# Mutating a minibinder against a lipocalin-like protein

The target was a lipocalin-like domain-containing protein from Flavobacteriaceae.

Target sequence: MKFLSNSLKVTFLLLSILFLNGCSGDDDNDETNASIEGVWQLGLMYGTANYNGMNANLEGESEGTMEFKTDGTYASNIISGSLTVSIPAMSYSETTPIEAASTTGDYYYDEITNDLEIDGEMSKVVVLNANFMKIKTLINDSGVTGELFTEYHR

Starting binder: MFTLKGEFEDNIVRFFIKQGNKEYFLEPVPAKDRNEAEFIKKLVKNFLKKKGDIEVEFKDDNTMEIKMDADLDDVLEEIEEYLKKVKKFFKKQ

Computed backbone of the complex, before any changes:
Amino acid sequence: MKFLSNSLKVTFLLLSILFLNGCSGDDDNDETNASIEGVWQLGLMYGTANYNGMNANLEGESEGTMEFKTDGTYASNIISGSLTVSIPAMSYSETTPIEAASTTGDYYYDEITNDLEIDGEMSKVVVLNANFMKIKTLINDSGVTGELFTEYHR
Amino acid sequence: MFTLKGEFEDNIVRFFIKQGNKEYFLEPVPAKDRNEAEFIKKLVKNFLKKKGDIEVEFKDDNTMEIKMDADLDDVLEEIEEYLKKVKKFFKKQ
Repeated sequence: MKFLSNSLKVTFLLLSILFLNGCSGDDDNDETNASIEGVWQLGLMYGTANYNGMNANLEGESEGTMEFKTDGTYASNIISGSLTVSIPAMSYSETTPIEAASTTGDYYYDEITNDLEIDGEMSKVVVLNANFMKIKTLINDSGVTGELFTEYHR
Repeated sequence: MFTLKGEFEDNIVRFFIKQGNKEYFLEPVPAKDRNEAEFIKKLVKNFLKKKGDIEVEFKDDNTMEIKMDADLDDVLEEIEEYLKKVKKFFKKQ
């Protein structure tokens, strides 16, 4: 089995962050009173990361759905997508496909703090209204630091 | 046509170029582990891919070979400069 490069490792970790890792700390309680519950279409992803002083830009999107159910479970169905990691200082760019996958598990959303926990991993809901949600996931793993924003539409 | 080989051993990625009977030793790049070594090799692969068509072969977990149908005299200096830039981000182990 071939080992993935650090770029592929960063991309793979970032794909996992969509559903697993996060760090809370912000209180972004805007005028939204919309419920997170229901079915959302997946959309754009973007952010930044740093490894060893190399600054990376993250850009991507996925197709599929994420459902947050009233019973505290979620169902995710990723059809396709991609994530591009670019490191301008190294003239480097690589696009990695997001594999199709169906996943279920538990979630908890704290409407006061806007903390979103998915299978024990924390993110922050920074925008939530009737048709749009944006979450922020902090990256801090294996020497990679940064943040990823993920957009949801309905 | 020339061949660039990248080998990871003892926390160092060593790069060699062969063209006919000639062999060129390039700047080695430190790597703290295999994952970092893979990233370094991928940076070099990506750089050469931008210069022209390449064929890549992974001989084993430590070794990447890149064959490039190009005149080494045209690109050697650029390869050397790129490796110096790469080395700035990867230090000591």

Every structure and binding outcome here was a computed prediction, and none was measured.

## Step 1: N35E, E36K and K42F

The binder carrying N35E, E36K and K42F ranked far lower than the starting design, the first incumbent. No reliable pose emerged. In the incumbent's first helix, N35 rested against target K9, E36 hydrogen-bonded to target Y51 and N52, and K42 formed a salt bridge with target E94. Reversing one charge and removing another plausibly disrupted these polar pairings.

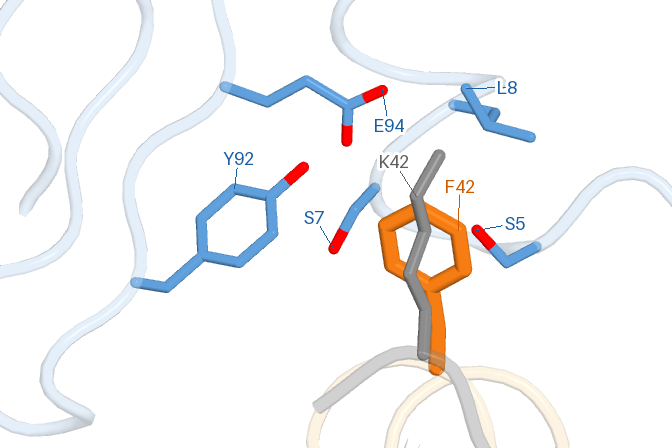
K42F near target S7, Y92 and E94, with the old side chain gray, the new one orange and target residues blue. Only one of the repeated predictions is pictured each time, with dashes for its possible hydrogen bonds; the text counts only contacts that most of the models share.

## Step 2: N35E and E36F

N35E with E36F was far inferior by the score. Although binder K42 was retained, the pose was again uncertain. Phenylalanine could not replace E36's hydrogen bonds, but N35E, shared with step 1, may also have contributed.

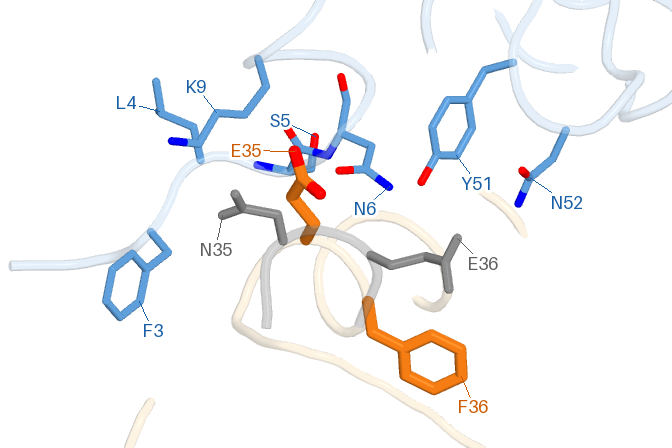
N35E and E36F laid onto the incumbent's pose, near target K9, Y51 and N52.

## Step 3: K32P and E38V

Together, K32P and E38V ranked lower than the incumbent. The binder's loop residue 32 lost its faint contact with target Y51, while position 38 in the first helix went from grazing target L4 and S5 to grazing K2. Binder F39 exchanged target N6 for Y51. These small shifts did not clearly explain the decline.

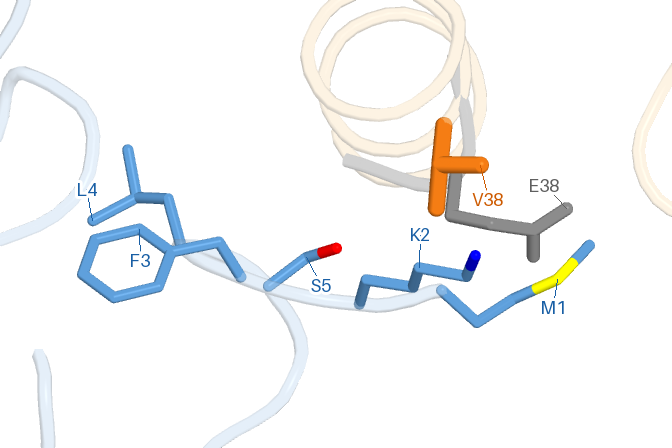
E38V beside target K2, L4 and S5.

## Step 4: E36L, L43A and F89L

Combining E36L, L43A and F89L gave a much lower rank. The complex could not be modelled with confidence. Binder L43 had packed against target M90 and Y92, and F89, in the second helix, against target G53, M54 and M90. Shrinking both probably weakened the hydrophobic contact, while leucine at 36 offered no side-chain hydrogen bonds.

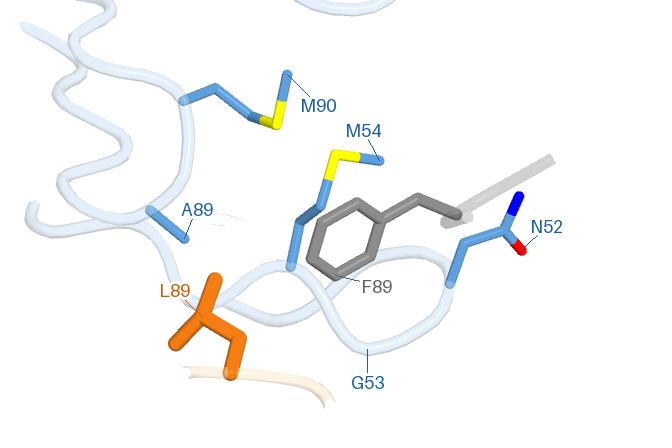
F89L laid onto the incumbent's pose, near target G53, M54 and M90.

## Step 5: E38D and L43K

By the score, E38D with L43K was greatly inferior. No dependable pose was found. Binder E38 had been peripheral, so the likelier cause was lysine bringing a charge to where leucine had met target M90 and Y92.

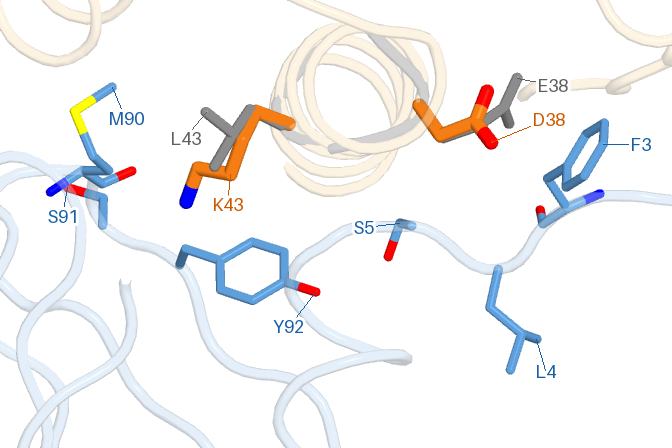
L43K and E38D laid onto the incumbent's pose, near target L4, S5, M90 and Y92.

## Step 6: N35Q and F89Y

The N35Q and F89Y variant ranked higher and became the incumbent. Binder Y89 preserved the phenylalanine's packing and its backbone hydrogen bond to target N52. Binder Q35 only brushed target N6, K9, V10 and L13, while F39 traded target S5 and N6 for Y51. That aromatic pairing may have helped, but it had also appeared in step 3, and neither mutation could be credited alone.

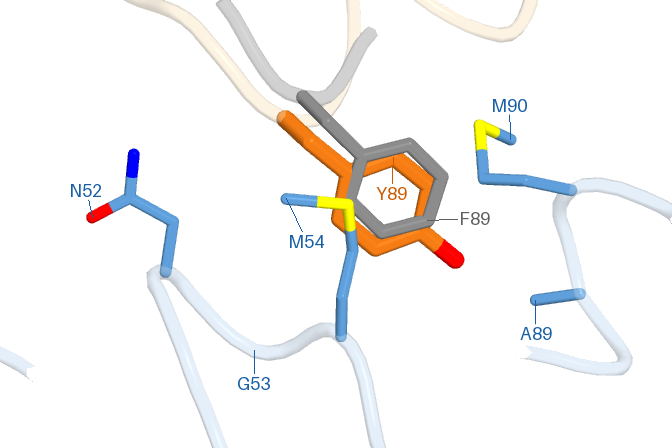
F89Y beside target N52, G53, M54 and M90.

## Step 7: Y82F, K85E and F90L

Adding Y82F, K85E and F90L lowered the rank. Binder positions 82 and 85, in the second helix, still packed against target M90, but removing the tyrosine hydroxyl eliminated a hydrogen bond to its backbone. In the following loop, L90 only skimmed target M54, where F90 had packed. Binder Y89 also lost its bond to target N52. Any of these losses could have mattered.

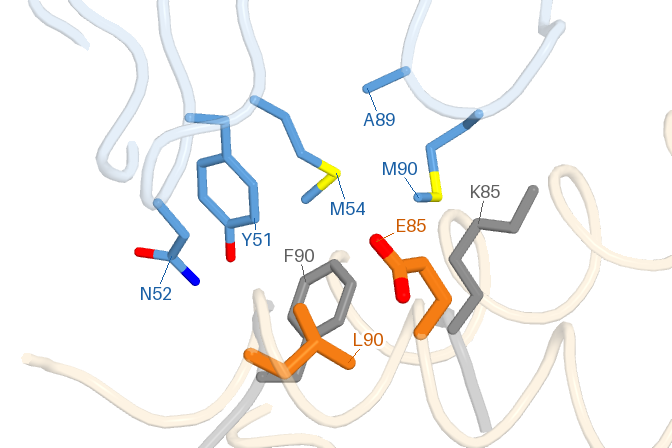
F90L and K85E near target N52, M54 and M90.

## Step 8: F8I, E38V and K50Q

With F8I, E38V and K50Q, the design was markedly inferior by the score. The pose shifted, taking binder position 38 from target N6 and S7 to F19. Binder Q50 kept the lysine's hydrogen bond to the backbone of target S91, and position 8, in the first strand, stayed clear of the target. New contacts with target S142 and E94 apparently did not offset losing three links: binder E36 to target Y51, K42 to E94, and Y89 to N52.

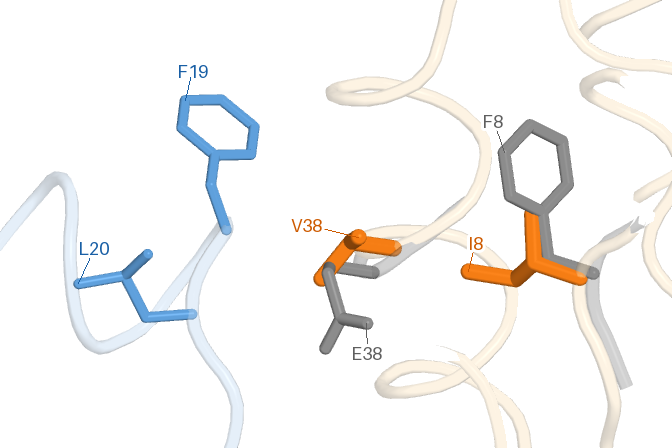
E38V and F8I, with the old binder laid onto the new pose, and target F19 and L20.

## Step 9: F8I, L43F and F58Q

The combination of F8I, L43F and F58Q ranked well below the incumbent. Binder F43 reached target M54 and I87 as well as M90 and Y92, but binder F39 lost those same two residues, suggesting that the larger ring displaced its neighbour. Binder E36 lost its bond to target Y51, and strand position 58 no longer met target F3. Replacing two strand phenylalanines may also have disturbed the binder's fold.

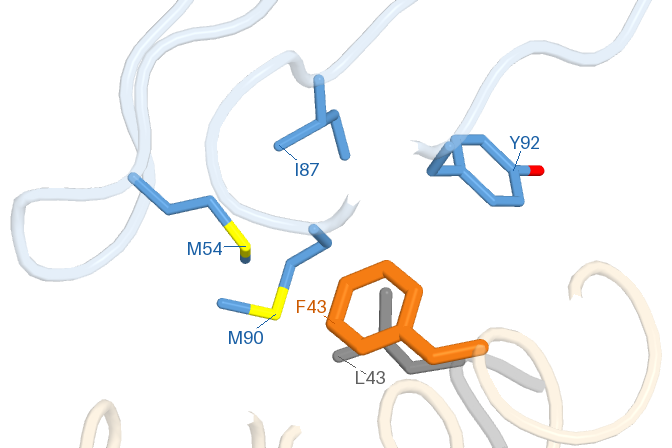
L43F among target M54, I87, M90 and Y92.

## Step 10: E36T, F39L and D61Y

A steep fall in rank followed E36T, F39L and D61Y. In a shifted pose, binder T36 bonded to target Y51 but not N52, and L39 kept target Y51 and M54 but lost I87. Both shorter side chains seemed to lack the necessary reach. Binder Y89 also lost its bond to target N52, and loop position 61 gave up a marginal contact with target F3.

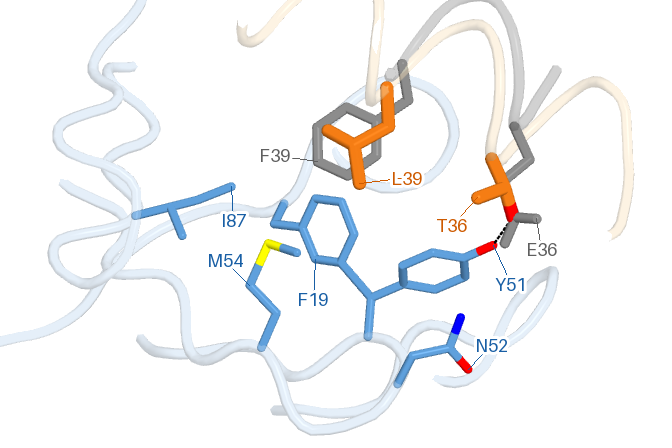
F39L and E36T near target Y51, N52, M54 and I87.

## Step 11: K32P, L43M and F90V

K32P, L43M and F90V produced a design far inferior by the score. Binder M43 kept target M90 but lost Y92, and neither P32 nor V90 made steady contact. Binder Y89 lost its links to target N52 and G53. As in step 7, this suggested that a large residue at binder position 90 helped seat its neighbour.

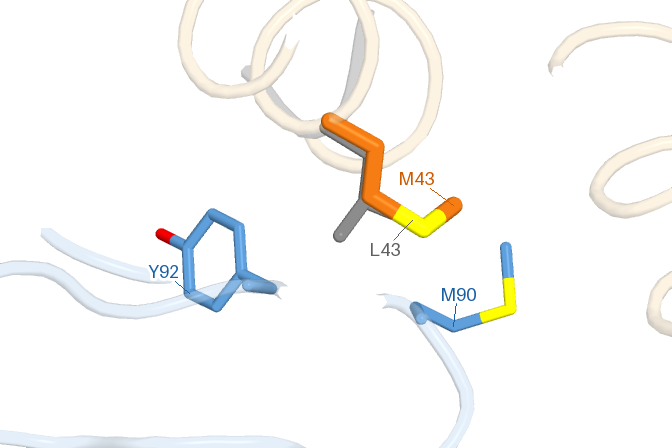
L43M beside target M90 and Y92.

## Step 12: E38D and D61E

E38D with D61E ranked about level with the incumbent, which was retained. Binder D38 touched target N6 and S7 more lightly, E61 lost contact with target F3, and K42 gained target L8. Tolerance of E38D here supported L43K as the main problem in step 5.

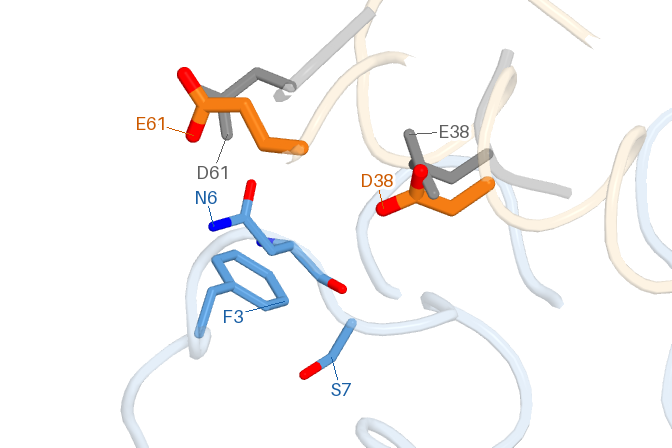
E38D and D61E near target F3, N6 and S7.

## Step 13: L43D, K50R and F90W

The variant with L43D, K50R and F90W ranked much lower. Its pose was unreliable. A charge facing target M90 and Y92 was again a plausible cause, although arginine might have disturbed the bond to target S91, or tryptophan crowded target M54.

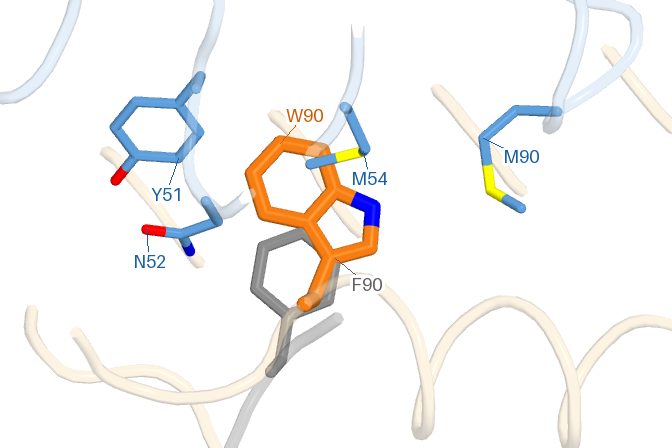
F90W laid onto the incumbent's pose, near target N52, M54 and M90.

## Step 14: Q35L, K42R and D60Y

Q35L, K42R and D60Y left the rank essentially unchanged, and the incumbent stood. Binder R42 kept the salt bridge to target E94, and binder K45 added another, so positive charge appeared to suit this site. Binder positions 35 and 60 lost only faint contacts.

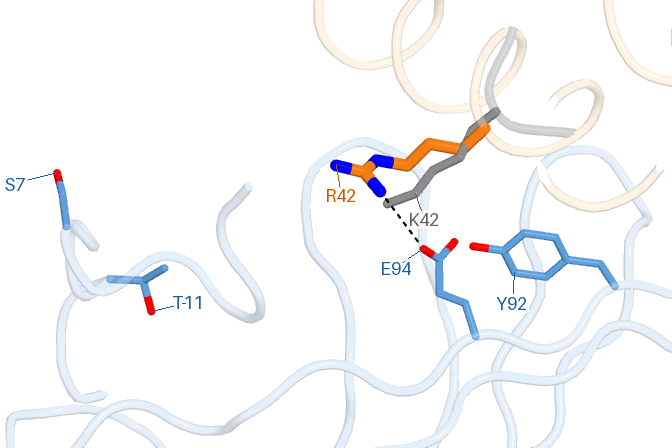
K42R near target S7, Y92 and E94.

## Step 15: E36D, E38V and V86A

E36D, E38V and V86A proved superior by the score and were carried forward. Binder D36 kept both hydrogen bonds to target Y51 and N52. Its shorter side chain may have drawn neighbours closer, since binder K32 now bonded to target N52, and Q35 bonded to and packed against Y51. Binder V38 and A86 only grazed target N6 and M90, respectively. No mutation's contribution was isolated, and E38V had also appeared in two lower-ranking designs.

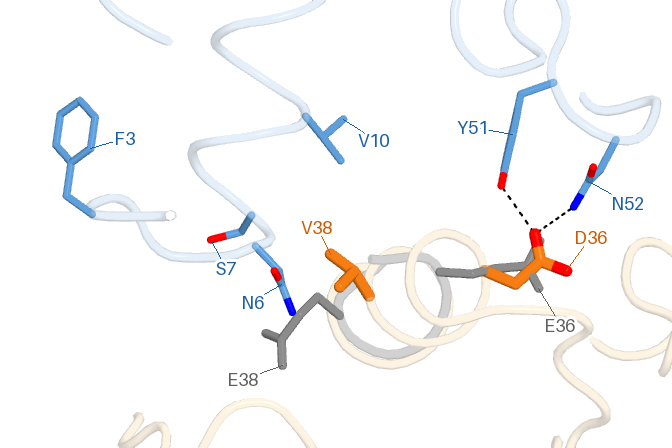
E36D and E38V near target N6, S7, Y51 and N52.

## The final design and what the predictions favor

The best design carried N35Q, E36D, E38V, V86A and F89Y. It ranked far higher than the start, with a confidently predicted interface.

Final sequence: MFTLKGEFEDNIVRFFIKQGNKEYFLEPVPAKDRQDAVFIKKLVKNFLKKKGDIEVEFKDDNTMEIKMDADLDDVLEEIEEYLKKAKKYFKKQ

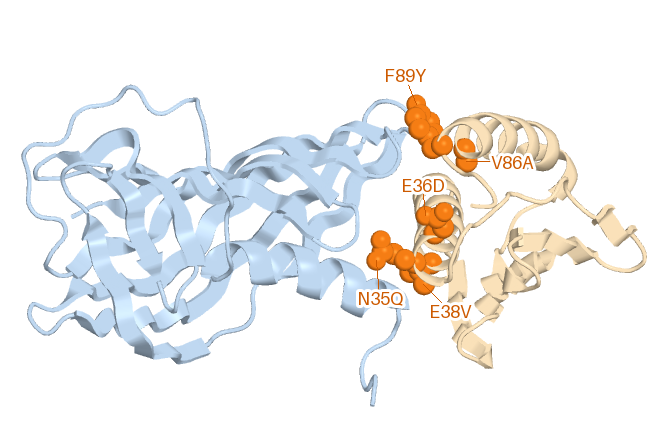
The final complex, with the target pale blue, the binder pale orange and side chains differing from the start as orange spheres.

The predictions favored an acidic residue at binder position 36, bonding to target Y51 and N52, with K32 and Q35 in support. They favored nonpolar packing from binder F39 against target Y51, L43 against target M90 and Y92, and aromatic rings at binder 89 and 90 against target M54. Lysine or arginine at binder 42 suited target E94, while binder N46, K50 and Y82 bonded to the target backbone at S93, S91 and M90, respectively.

Binder positions 38, 60 and 61 appeared more forgiving. The changes to avoid were removing the acid at 36, replacing L43, especially with a charged residue, and shrinking the rings at 39, 89 or 90. Because mutations always came in groups, each preference remained an inference.